Target, an archaeal reactive intermediate/imine deaminase: MKETVESSRAPAPIGPYSQAIADAGLLFMSGQVGRKHDVTALEDGVAKQTRQAIHNLQAVLAERALSLPAVVKTTVFLVDMEDFSAMNTVYIEMFGEDAAPARSTIEVSRLPLDALVEIDAIAVLRQ

Starting design, an 86-residue minibinder: SMTTKEKIEKLIEILSKERLTKEDMEFLWKLLKKHGFFVEPDEDDIDEWEADLRHFSAALLHRLLAEEGIPDIRYYFEGNRLRRRQ

Here is the predicted structure of the unmutated complex.
């Protein structure tokens, strides 16, 4: 049976979804945008938004005693592909280069709250 | 380099305090980074930085206790402070 996973250190959902669902040995994590758990405003710029989005994923991972190395897949949504380098610099700092997650990076017309970046993830639960 | 048991002991010591010193916060920050937790210092909101460090350190402690086969039911949180059950 699927289990919801929620952290008060990540922003509350703004719609009918869970921050993450644990099932079948995996943690399916909803997309995160770059705002802090207790702030409505987005961080300023794609680099800071990327850092905060990944920080929010970490907060949810921590509810299952997991950290970023548990992540096996990410999807990065950008509203402007010209932001790829700025996003990627922060992404590499946090996920590293060794055994980095499988990744898709795509350009979209708009993101929630007019965010510049959104990141979702799939992690492996500890057995 | 610290053993898993030494990390557990230090985490318990630090997380049991009502307030963290700057030295405690720097120690947790470095330890967390080695274990894949990236908690950027927030010089404009030190209380939020401490809260993040405690949150992620609790996760690390839980993981390390599990790796050592140590029951985590010995411990609980009263607010942000780690306490031991009697």
């Amino acid at each position: 049976m699927k289990e919801t996973v929620e952290s008060s250190r990540a922003p509350a959902p703004i719609g009918p979804y869970s921050q993450a669902i644990a099932d079948a040995g995996l943690l399916f994590m909803s997309g995160q945008v770059g705002r802090k758990h207790d702030v409505t405003a987005l961080e300023d710029g794609v680099a800071k938004q990327t850092r905060q989005a990944i920080h929010n994923l970490q907060a949810v991972l921590a509810e299952r005693a997991l950290s970023l190395p548990a992540v096996v897949k990410t999807t990065v949504f950008l509203v402007d592909m010209e932001d790829f380098s700025a996003m990627n610099t922060v992404y590499i700092e946090m996920f590293g280069e060794d055994a980095a997650p499988a990744r898709s990076t795509i350009e979209v017309s708009r993101l929630p709250l007019d965010a510049l970046v959104e990141i979702d993830a799939i992690a492996v639960l500890r057995q | 380099s610290m053993t898993t048991k030494e990390k557990i002991e230090k985490l318990i010591e630090i997380l049991s305090k009502e307030r963290l010193t700057k030295e405690d916060m720097e120690f947790l920050w470095k330890l967390l980074k080695k274990h894949g937790f990236f908690v950027e210092p927030d010089e404009d909101d030190i209380d939020e930085w401490e809260a993040d460090l405690r949150h992620f350190s609790a996760a690390l402690l839980h993981r390390l206790l599990a790796e050592e086969g140590i029951p985590d039911i010995r411990y609980y949180f009263e607010g942000n402070r780690l306490r031991r059950r009697q």

The site centres on a target helix bearing Arg51, His55, Gln58, Ala59 and Ala62, and on the stretch from Ala65 to Leu68 that follows it. Around this lie the target's Met94 and the charged loop residues Arg9, Lys36, Asp38 and Arg126. The binder meets this surface mainly with its third helix and the preceding loop. All structures and changes in binding described here come from computation, not from laboratory measurement.

## Variant 1: position 38

If we mutate the binder's phenylalanine 38 to isoleucine, we see steady predicted binding. This loop residue loses its contact with target Leu68, but still rests against Met94 and keeps its backbone hydrogen bond to Gln58. A smaller hydrophobic side chain appears sufficient. The starting sequence remains the working design.

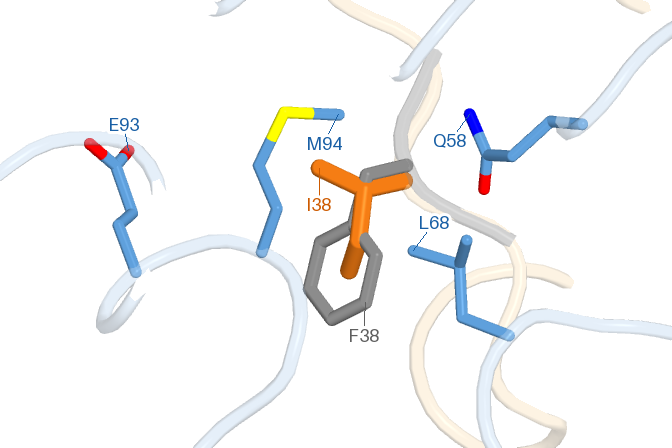
Phenylalanine 38 (gray) to isoleucine (orange), with target Gln58, Leu68, Glu93 and Met94 in blue. Each close-up shows one of several predicted models, with close polar atoms joined by dashes; the text counts only contacts that most of the models share.

## Variant 2: position 63

The binder is altered by mutating arginine 63 to methionine, and its predicted grip tightens. In the third helix, the arginine hydrogen-bonds to target Ser67 and the Ala65 backbone, but sits close to the positive Arg126. Methionine gives up those bonds and lies against Ala65 and Arg126, while binder His62 eases away from Ala65. Relief of charge repulsion probably outweighs the lost bonds. Met63 joins the working design.

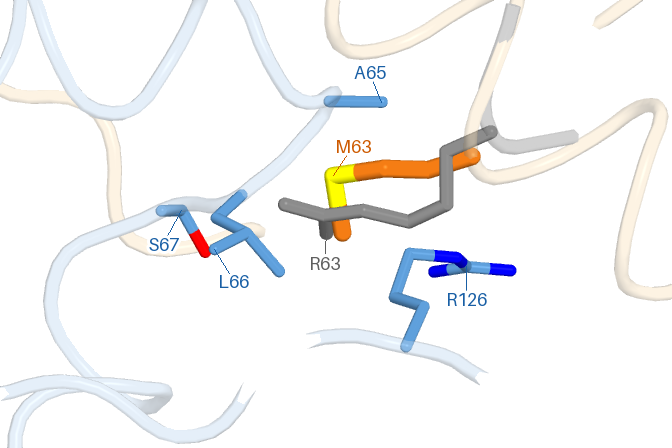
Arginine 63 to methionine, with target Ala65, Leu66, Ser67 and Arg126.

## Variant 3: position 66

With alanine 66 changed to arginine, the binder is expected to bind about as avidly as the working design. Alanine only grazes target Arg126, whereas arginine reaches the Ala65 backbone with a hydrogen bond. Binder Met63 also picks up target Leu66. A positive charge near Arg126 may offset these gains, and the mutation is not kept.

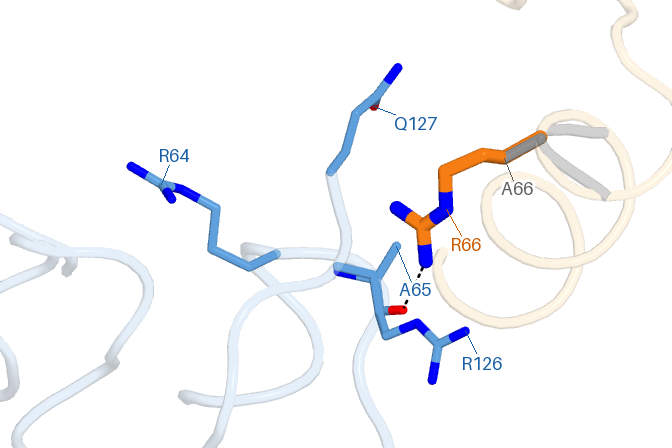
Alanine 66 to arginine, with target Arg64, Ala65, Arg126 and Gln127.

## Variant 4: positions 40 and 48

If we mutate glutamate 40 to glutamine and glutamate 48 to tyrosine, we see looser predicted binding. Position 40 loses its salt bridge to target Arg51. Position 48 trades a salt bridge to Arg9 and a hydrogen bond to His37 for contact with Lys36, and binder His55 loses its packing against target Ala59 and Ala62. Lost charge pairing is a plausible cost, though neither mutation can be blamed alone. Both are dropped.

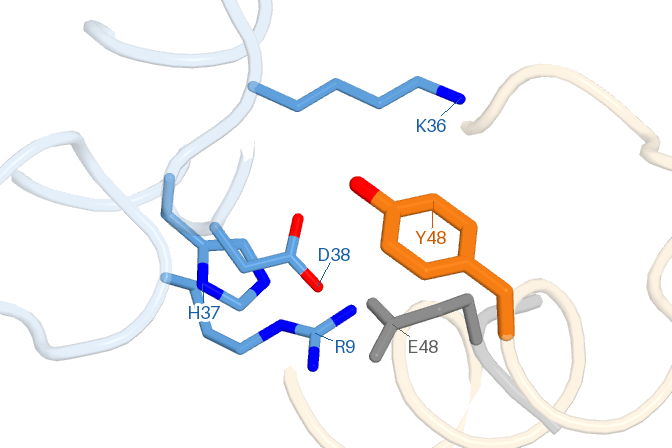
Glutamate 48 to tyrosine, with target Arg9, Lys36, His37 and Asp38.

## Variant 5: positions 37 and 40

The binder is altered by mutating phenylalanine 37 to tyrosine and glutamate 40 to aspartate. Its modelled grip stays much as it was. Tyrosine keeps the ring's contacts with target Leu66 and Ser67 and adds a hydrogen bond to the Leu66 backbone. Aspartate preserves the Arg51 salt bridge but lies near the target's negative Glu93, and binder His55 lets go of target Ala59 and Ala62. Gains and losses may cancel, and the working design stands.

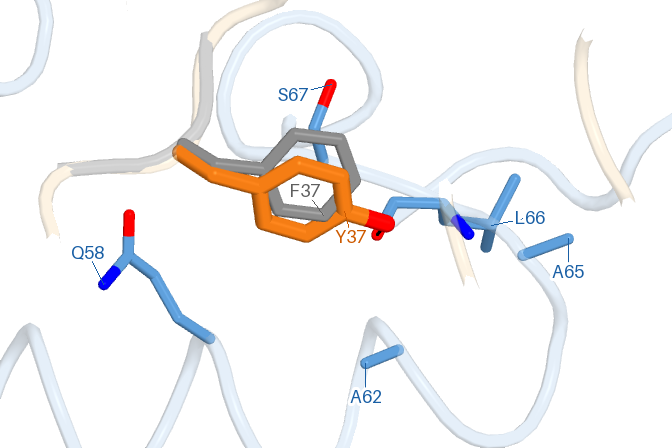
Phenylalanine 37 to tyrosine, with target Gln58, Ala62, Leu66 and Ser67.

## Variant 6: positions 48 and 51

With glutamate 48 changed to arginine and alanine 51 to threonine, the binder is predicted to bind about as avidly as the working design. Arg48 leaves target Arg9 and His37 to touch Lys36 and form a salt bridge with Asp38, previously a like-charged neighbour. Thr51, like alanine, hardly reaches Arg9. The new pairing may compensate for losses elsewhere, including the salt bridge from binder Asp42 to target Lys36. Neither mutation is retained.

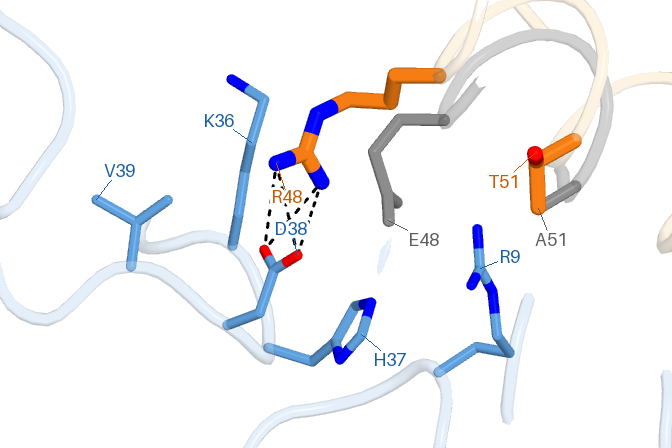
Glutamate 48 to arginine and alanine 51 to threonine, with target Arg9, Lys36, His37 and Asp38.

## Variant 7: position 66

If we mutate alanine 66 to tryptophan, predicted binding holds steady. The large ring lies against Arg126 and Gln127 at the target's C-terminus, which alanine scarcely reaches. Chain ends are often mobile, so covering this one may be worth little. The working design is unchanged.

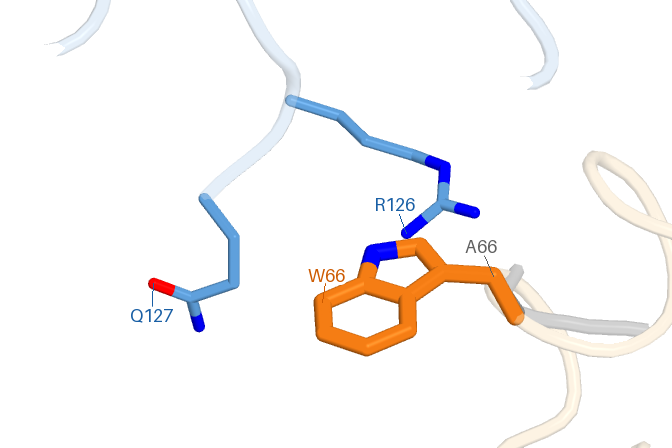
Alanine 66 to tryptophan, with target Arg126 and Gln127.

## Variant 8: positions 51 and 52

The binder is altered by mutating alanine 51 to arginine and aspartate 52 to glutamine, and its computed grip loosens. Asp52 forms a salt bridge with target Arg9 and a hydrogen bond with target His55, whereas both new residues merely brush Arg9. The salt bridges of binder Asp42 and Glu48 also disappear. Removing an acid while adding a base probably suits this positive patch poorly, and the pair is discarded.

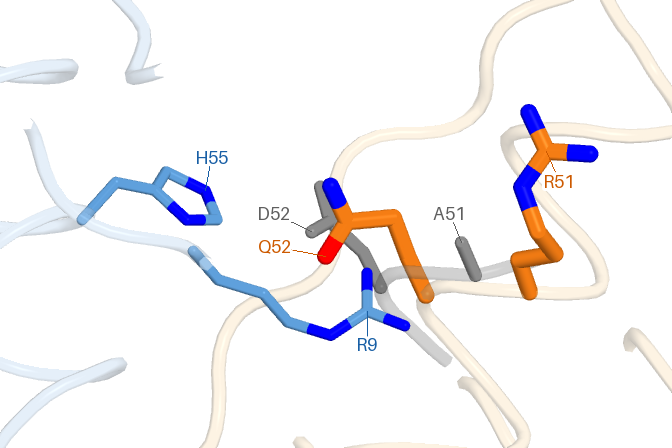
Alanine 51 to arginine and aspartate 52 to glutamine, with target Arg9 and His55.

## Variant 9: positions 38 and 52

With phenylalanine 38 changed to asparagine and aspartate 52 to glutamate, the binder is expected to bind less avidly than the working design. Asn38 gains a hydrogen bond to the target's Met94 backbone but loses Leu68. Glu52 keeps the aspartate's partners, yet binder His55 loses target Ala59 and Ala62. The cost could come from a polar group in a hydrophobic spot or from the longer acid shifting the helix. Neither mutation is kept.

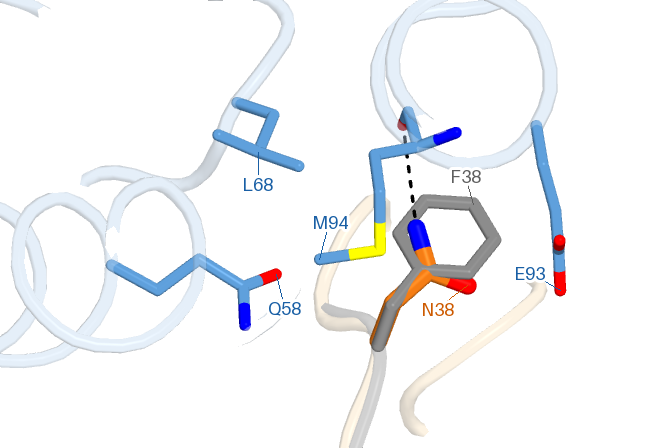
Phenylalanine 38 to asparagine, with target Gln58, Leu68, Glu93 and Met94.

## Variant 10: positions 38 and 62

If we mutate phenylalanine 38 to isoleucine and histidine 62 to asparagine, we see tighter predicted binding. Ile38 again keeps target Gln58 and Met94, and position 62 only skims Ala65 before and after. Binder Met63 gains target Leu66, while binder Glu40 loses its salt bridge and binder His55 loses target Ala59. These contacts do not explain the gain. Ile38 was neutral in the starting design, which hints at Asn62 or the combination, but Asn62 is untested alone. Both enter the working design.

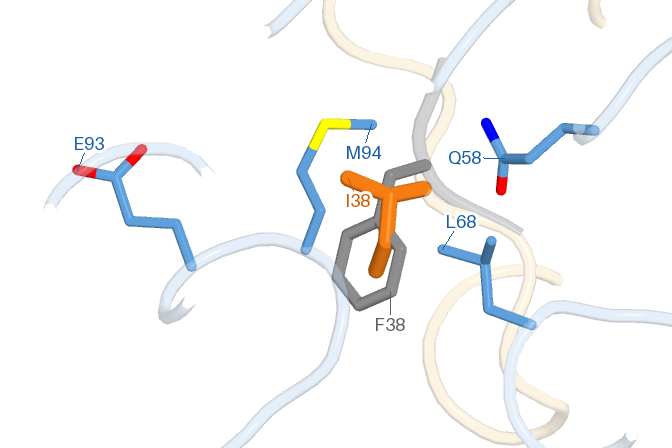
Phenylalanine 38 to isoleucine, with target Gln58, Leu68, Glu93 and Met94.

## Variant 11: positions 37 and 38

The binder is altered by mutating phenylalanine 37 to leucine and isoleucine 38 to tryptophan. Its predicted grip loosens sharply. Leu37 still meets target Ser67 but loses Leu66. Trp38 adds contact with target Glu93 and hydrogen bonds involving target His55 and Met94, so extra contacts are no guarantee of improvement. The loop may miss the ring at 37, struggle with the bulk at 38, or both. The pair is dropped.

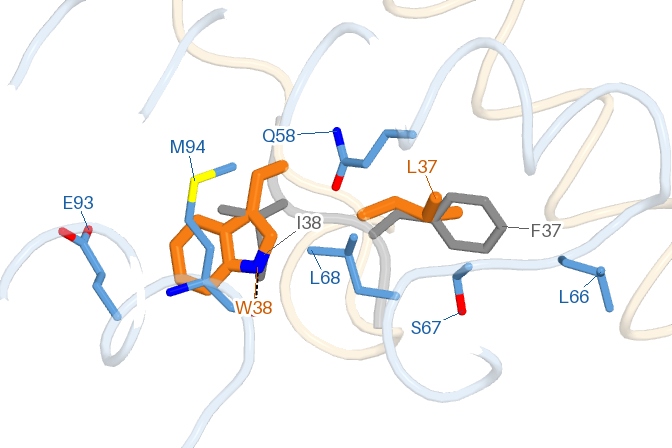
Phenylalanine 37 to leucine and isoleucine 38 to tryptophan, with target Gln58, Leu66, Ser67, Glu93 and Met94.

## Variant 12: positions 51 and 52

With alanine 51 changed to glutamine and aspartate 52 to alanine, the binder is predicted to bind less avidly than the working design. Ala52 cannot make the aspartate's bonds to target Arg9 and His55, and Gln51 stays at the fringe of Arg9. Binder Asp42 loses its salt bridge, and binder Phe56 loses target His55. No positive charge is added this time, which points toward the missing acid as a cause. Both mutations are set aside.

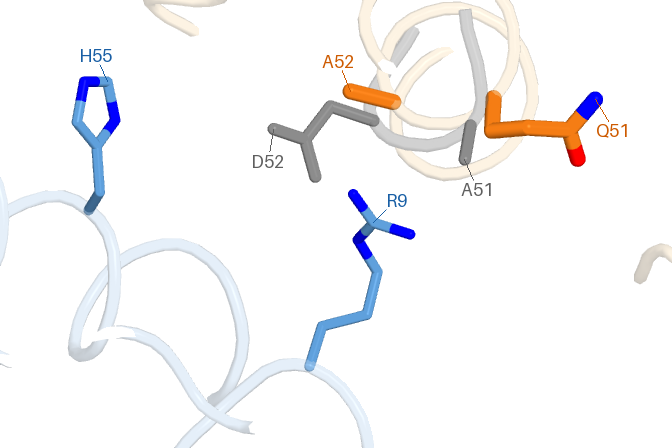
Alanine 51 to glutamine and aspartate 52 to alanine, with target Arg9 and His55.

## Variant 13: positions 58 and 66

If we mutate alanine 58 to leucine and alanine 66 to arginine, predicted binding tightens. Neither alanine has a lasting target contact, nor does Leu58. Arg66 hydrogen-bonds to the target's Ala65 backbone and lies along Arg126 and Gln127. Binder Glu40 regains its salt bridge to target Arg51, and binder His55 its hydrogen bond to the target's Ala59 backbone. Since Arg66 alone was neutral earlier, its value may depend on Leu58 steadying the helix or on the intervening mutations. Both are carried forward.

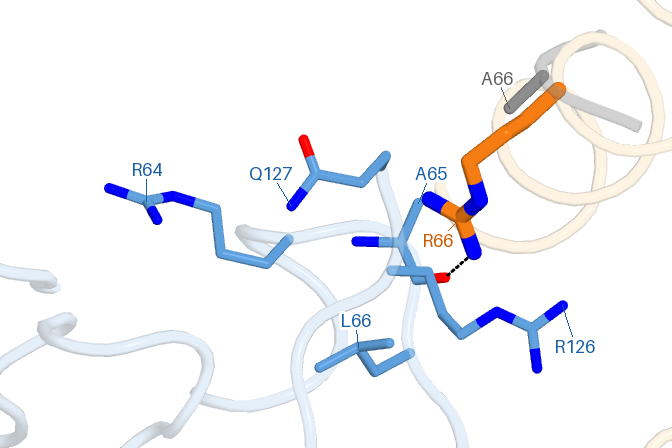
Alanine 66 to arginine, with target Ala65, Leu66, Arg126 and Gln127.

## Variant 14: position 38

The binder is altered by mutating isoleucine 38 to valine, leaving its modelled grip about the same. Valine preserves the backbone hydrogen bond to target Gln58 and the contact with Met94, so isoleucine's extra carbon seems to add little. The working design keeps Ile38.

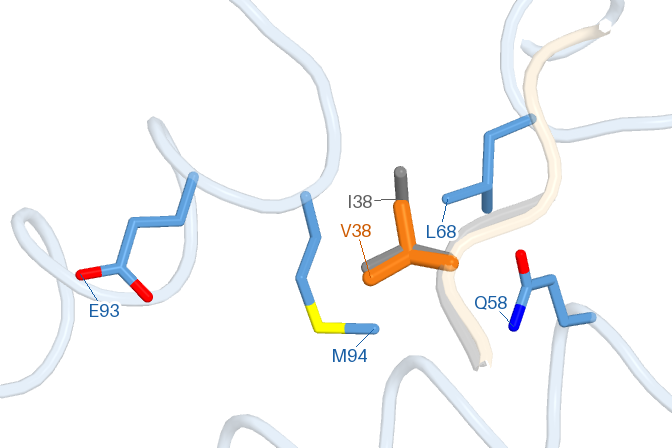
Isoleucine 38 to valine, with target Gln58, Leu68, Glu93 and Met94.

## Variant 15: positions 52 and 55

With aspartate 52 changed to glutamine and histidine 55 to leucine, the binder is expected to bind less avidly than the working design. Gln52 keeps the hydrogen bond to target His55 but has no charge to pair with Arg9. Leu55 touches Arg9 but loses target Ala59 and Ala62, and binder Asp42 again loses its salt bridge. Either mutation could be responsible, and neither is adopted.

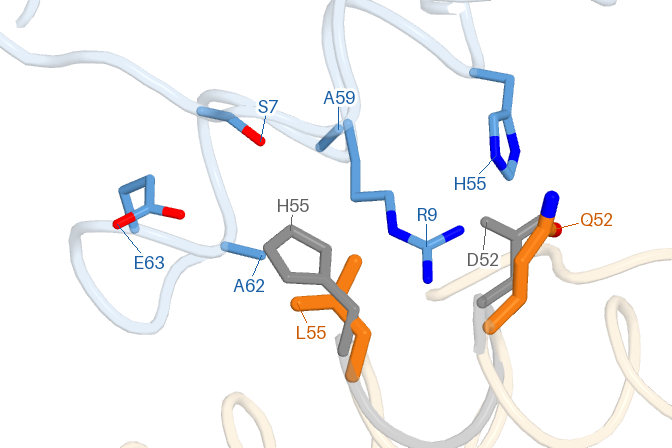
Aspartate 52 to glutamine and histidine 55 to leucine, with target Arg9, His55, Ala59 and Ala62.

## Variant 16: position 40

If we mutate glutamate 40 to valine, we see steady predicted binding. Valine stays against target Arg51 without the salt bridge, while binder Ile38 gains target Leu68 and binder Glu48 gains a backbone hydrogen bond to Arg9. The Arg51 charge pair thus appears dispensable, as exposed salt bridges often are. With nothing gained overall, Glu40 stays.

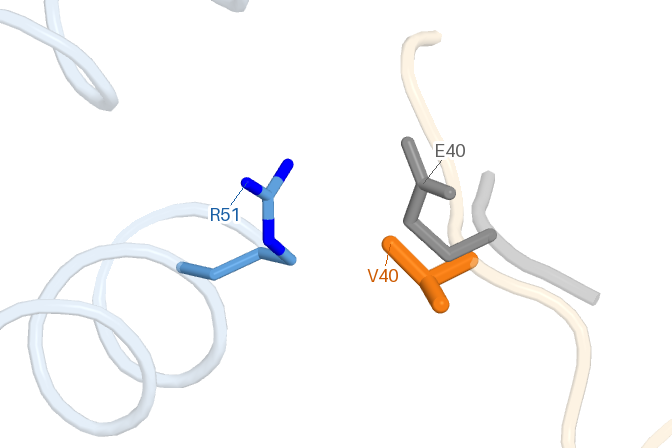
Glutamate 40 to valine, with target Arg51.

## Variant 17: position 56

The binder is altered by mutating phenylalanine 56 to glutamine, and its predicted grip is greatly loosened. The ring spans His55, Gln58, Ala59 and Ala62 on the target helix, and glutamine retains only Gln58. Several hydrogen bonds also vanish, including the backbone link from binder Gly36 to target Leu68. The ring probably fills the shallow hydrophobic surface over the alanines and holds nearby contacts in register. Phe56 stays.

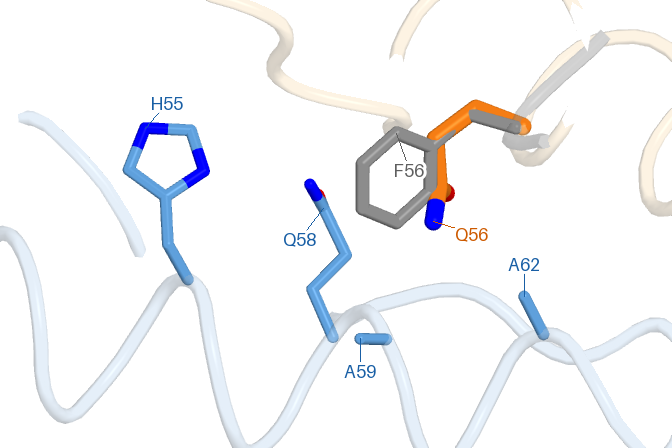
Phenylalanine 56 to glutamine, with target His55, Gln58, Ala59 and Ala62.

## Variant 18: positions 51 and 66

With alanine 51 changed to tryptophan and arginine 66 to valine, the binder is predicted to bind far less avidly than the working design. Trp51 makes fuller contact with target Arg9, but the short Val66 loses Ala65, Arg126 and Gln127. Binder His55 also parts from target Ala59 and Ala62. Bulk at one point and lost reach at another may together unseat the helix. Neither mutation is kept.

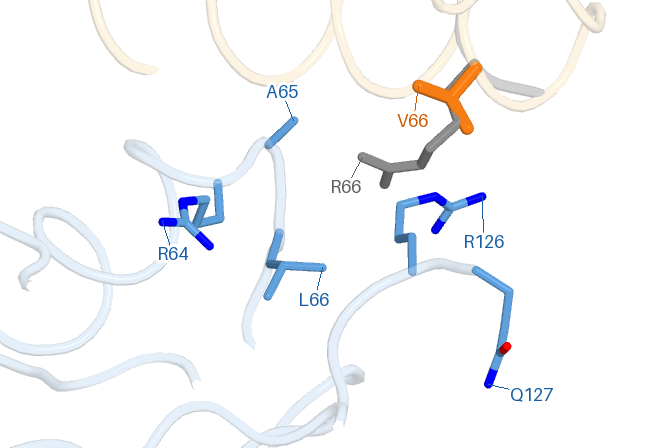
Arginine 66 to valine, with target Ala65, Leu66, Arg126 and Gln127.

## The resulting design

The best design overall: SMTTKEKIEKLIEILSKERLTKEDMEFLWKLLKKHGFIVEPDEDDIDEWEADLRHFSLALLNMLLREEGIPDIRYYFEGNRLRRRQ

It carries phenylalanine 38 to isoleucine, alanine 58 to leucine, histidine 62 to asparagine, arginine 63 to methionine and alanine 66 to arginine. It is predicted to bind far better than the starting design, and its interface is modelled with confidence.

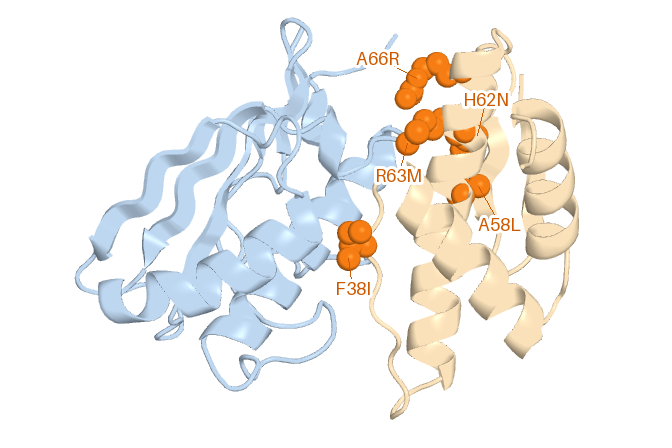
The final complex, with the target pale blue, the binder pale orange and the mutated side chains as orange spheres.

## What this target wants

The predictions favor a binder helix with an aromatic ring at position 56 against the target helix, and an uncharged, hydrophobic methionine in place of arginine at 63. Single mutations support both choices. They also favor aspartate at 52, facing target Arg9 and His55: every variant replacing it fares worse, although each carries a second mutation. Binder His55 and the combination of Leu58 with a long-reaching Arg66 are favored on similarly paired evidence, as is Asn62 with Ile38.

In the binder loop, the predictions favor keeping the backbone hydrogen bonds to target Gln58, Ser67 and Leu68, with phenylalanine or tyrosine at 37 and phenylalanine, isoleucine or valine at 38. The charged edge is more tolerant, accepting valine at 40 or an arginine at 48 that finds a new partner.

The clearest change to avoid is a polar glutamine in place of Phe56. The paired variants also argue against neutralizing 52, removing the acids at 40 and 48 together, placing asparagine or tryptophan at 38, losing the ring at 37, and combining bulk at 51 with a short side chain at 66.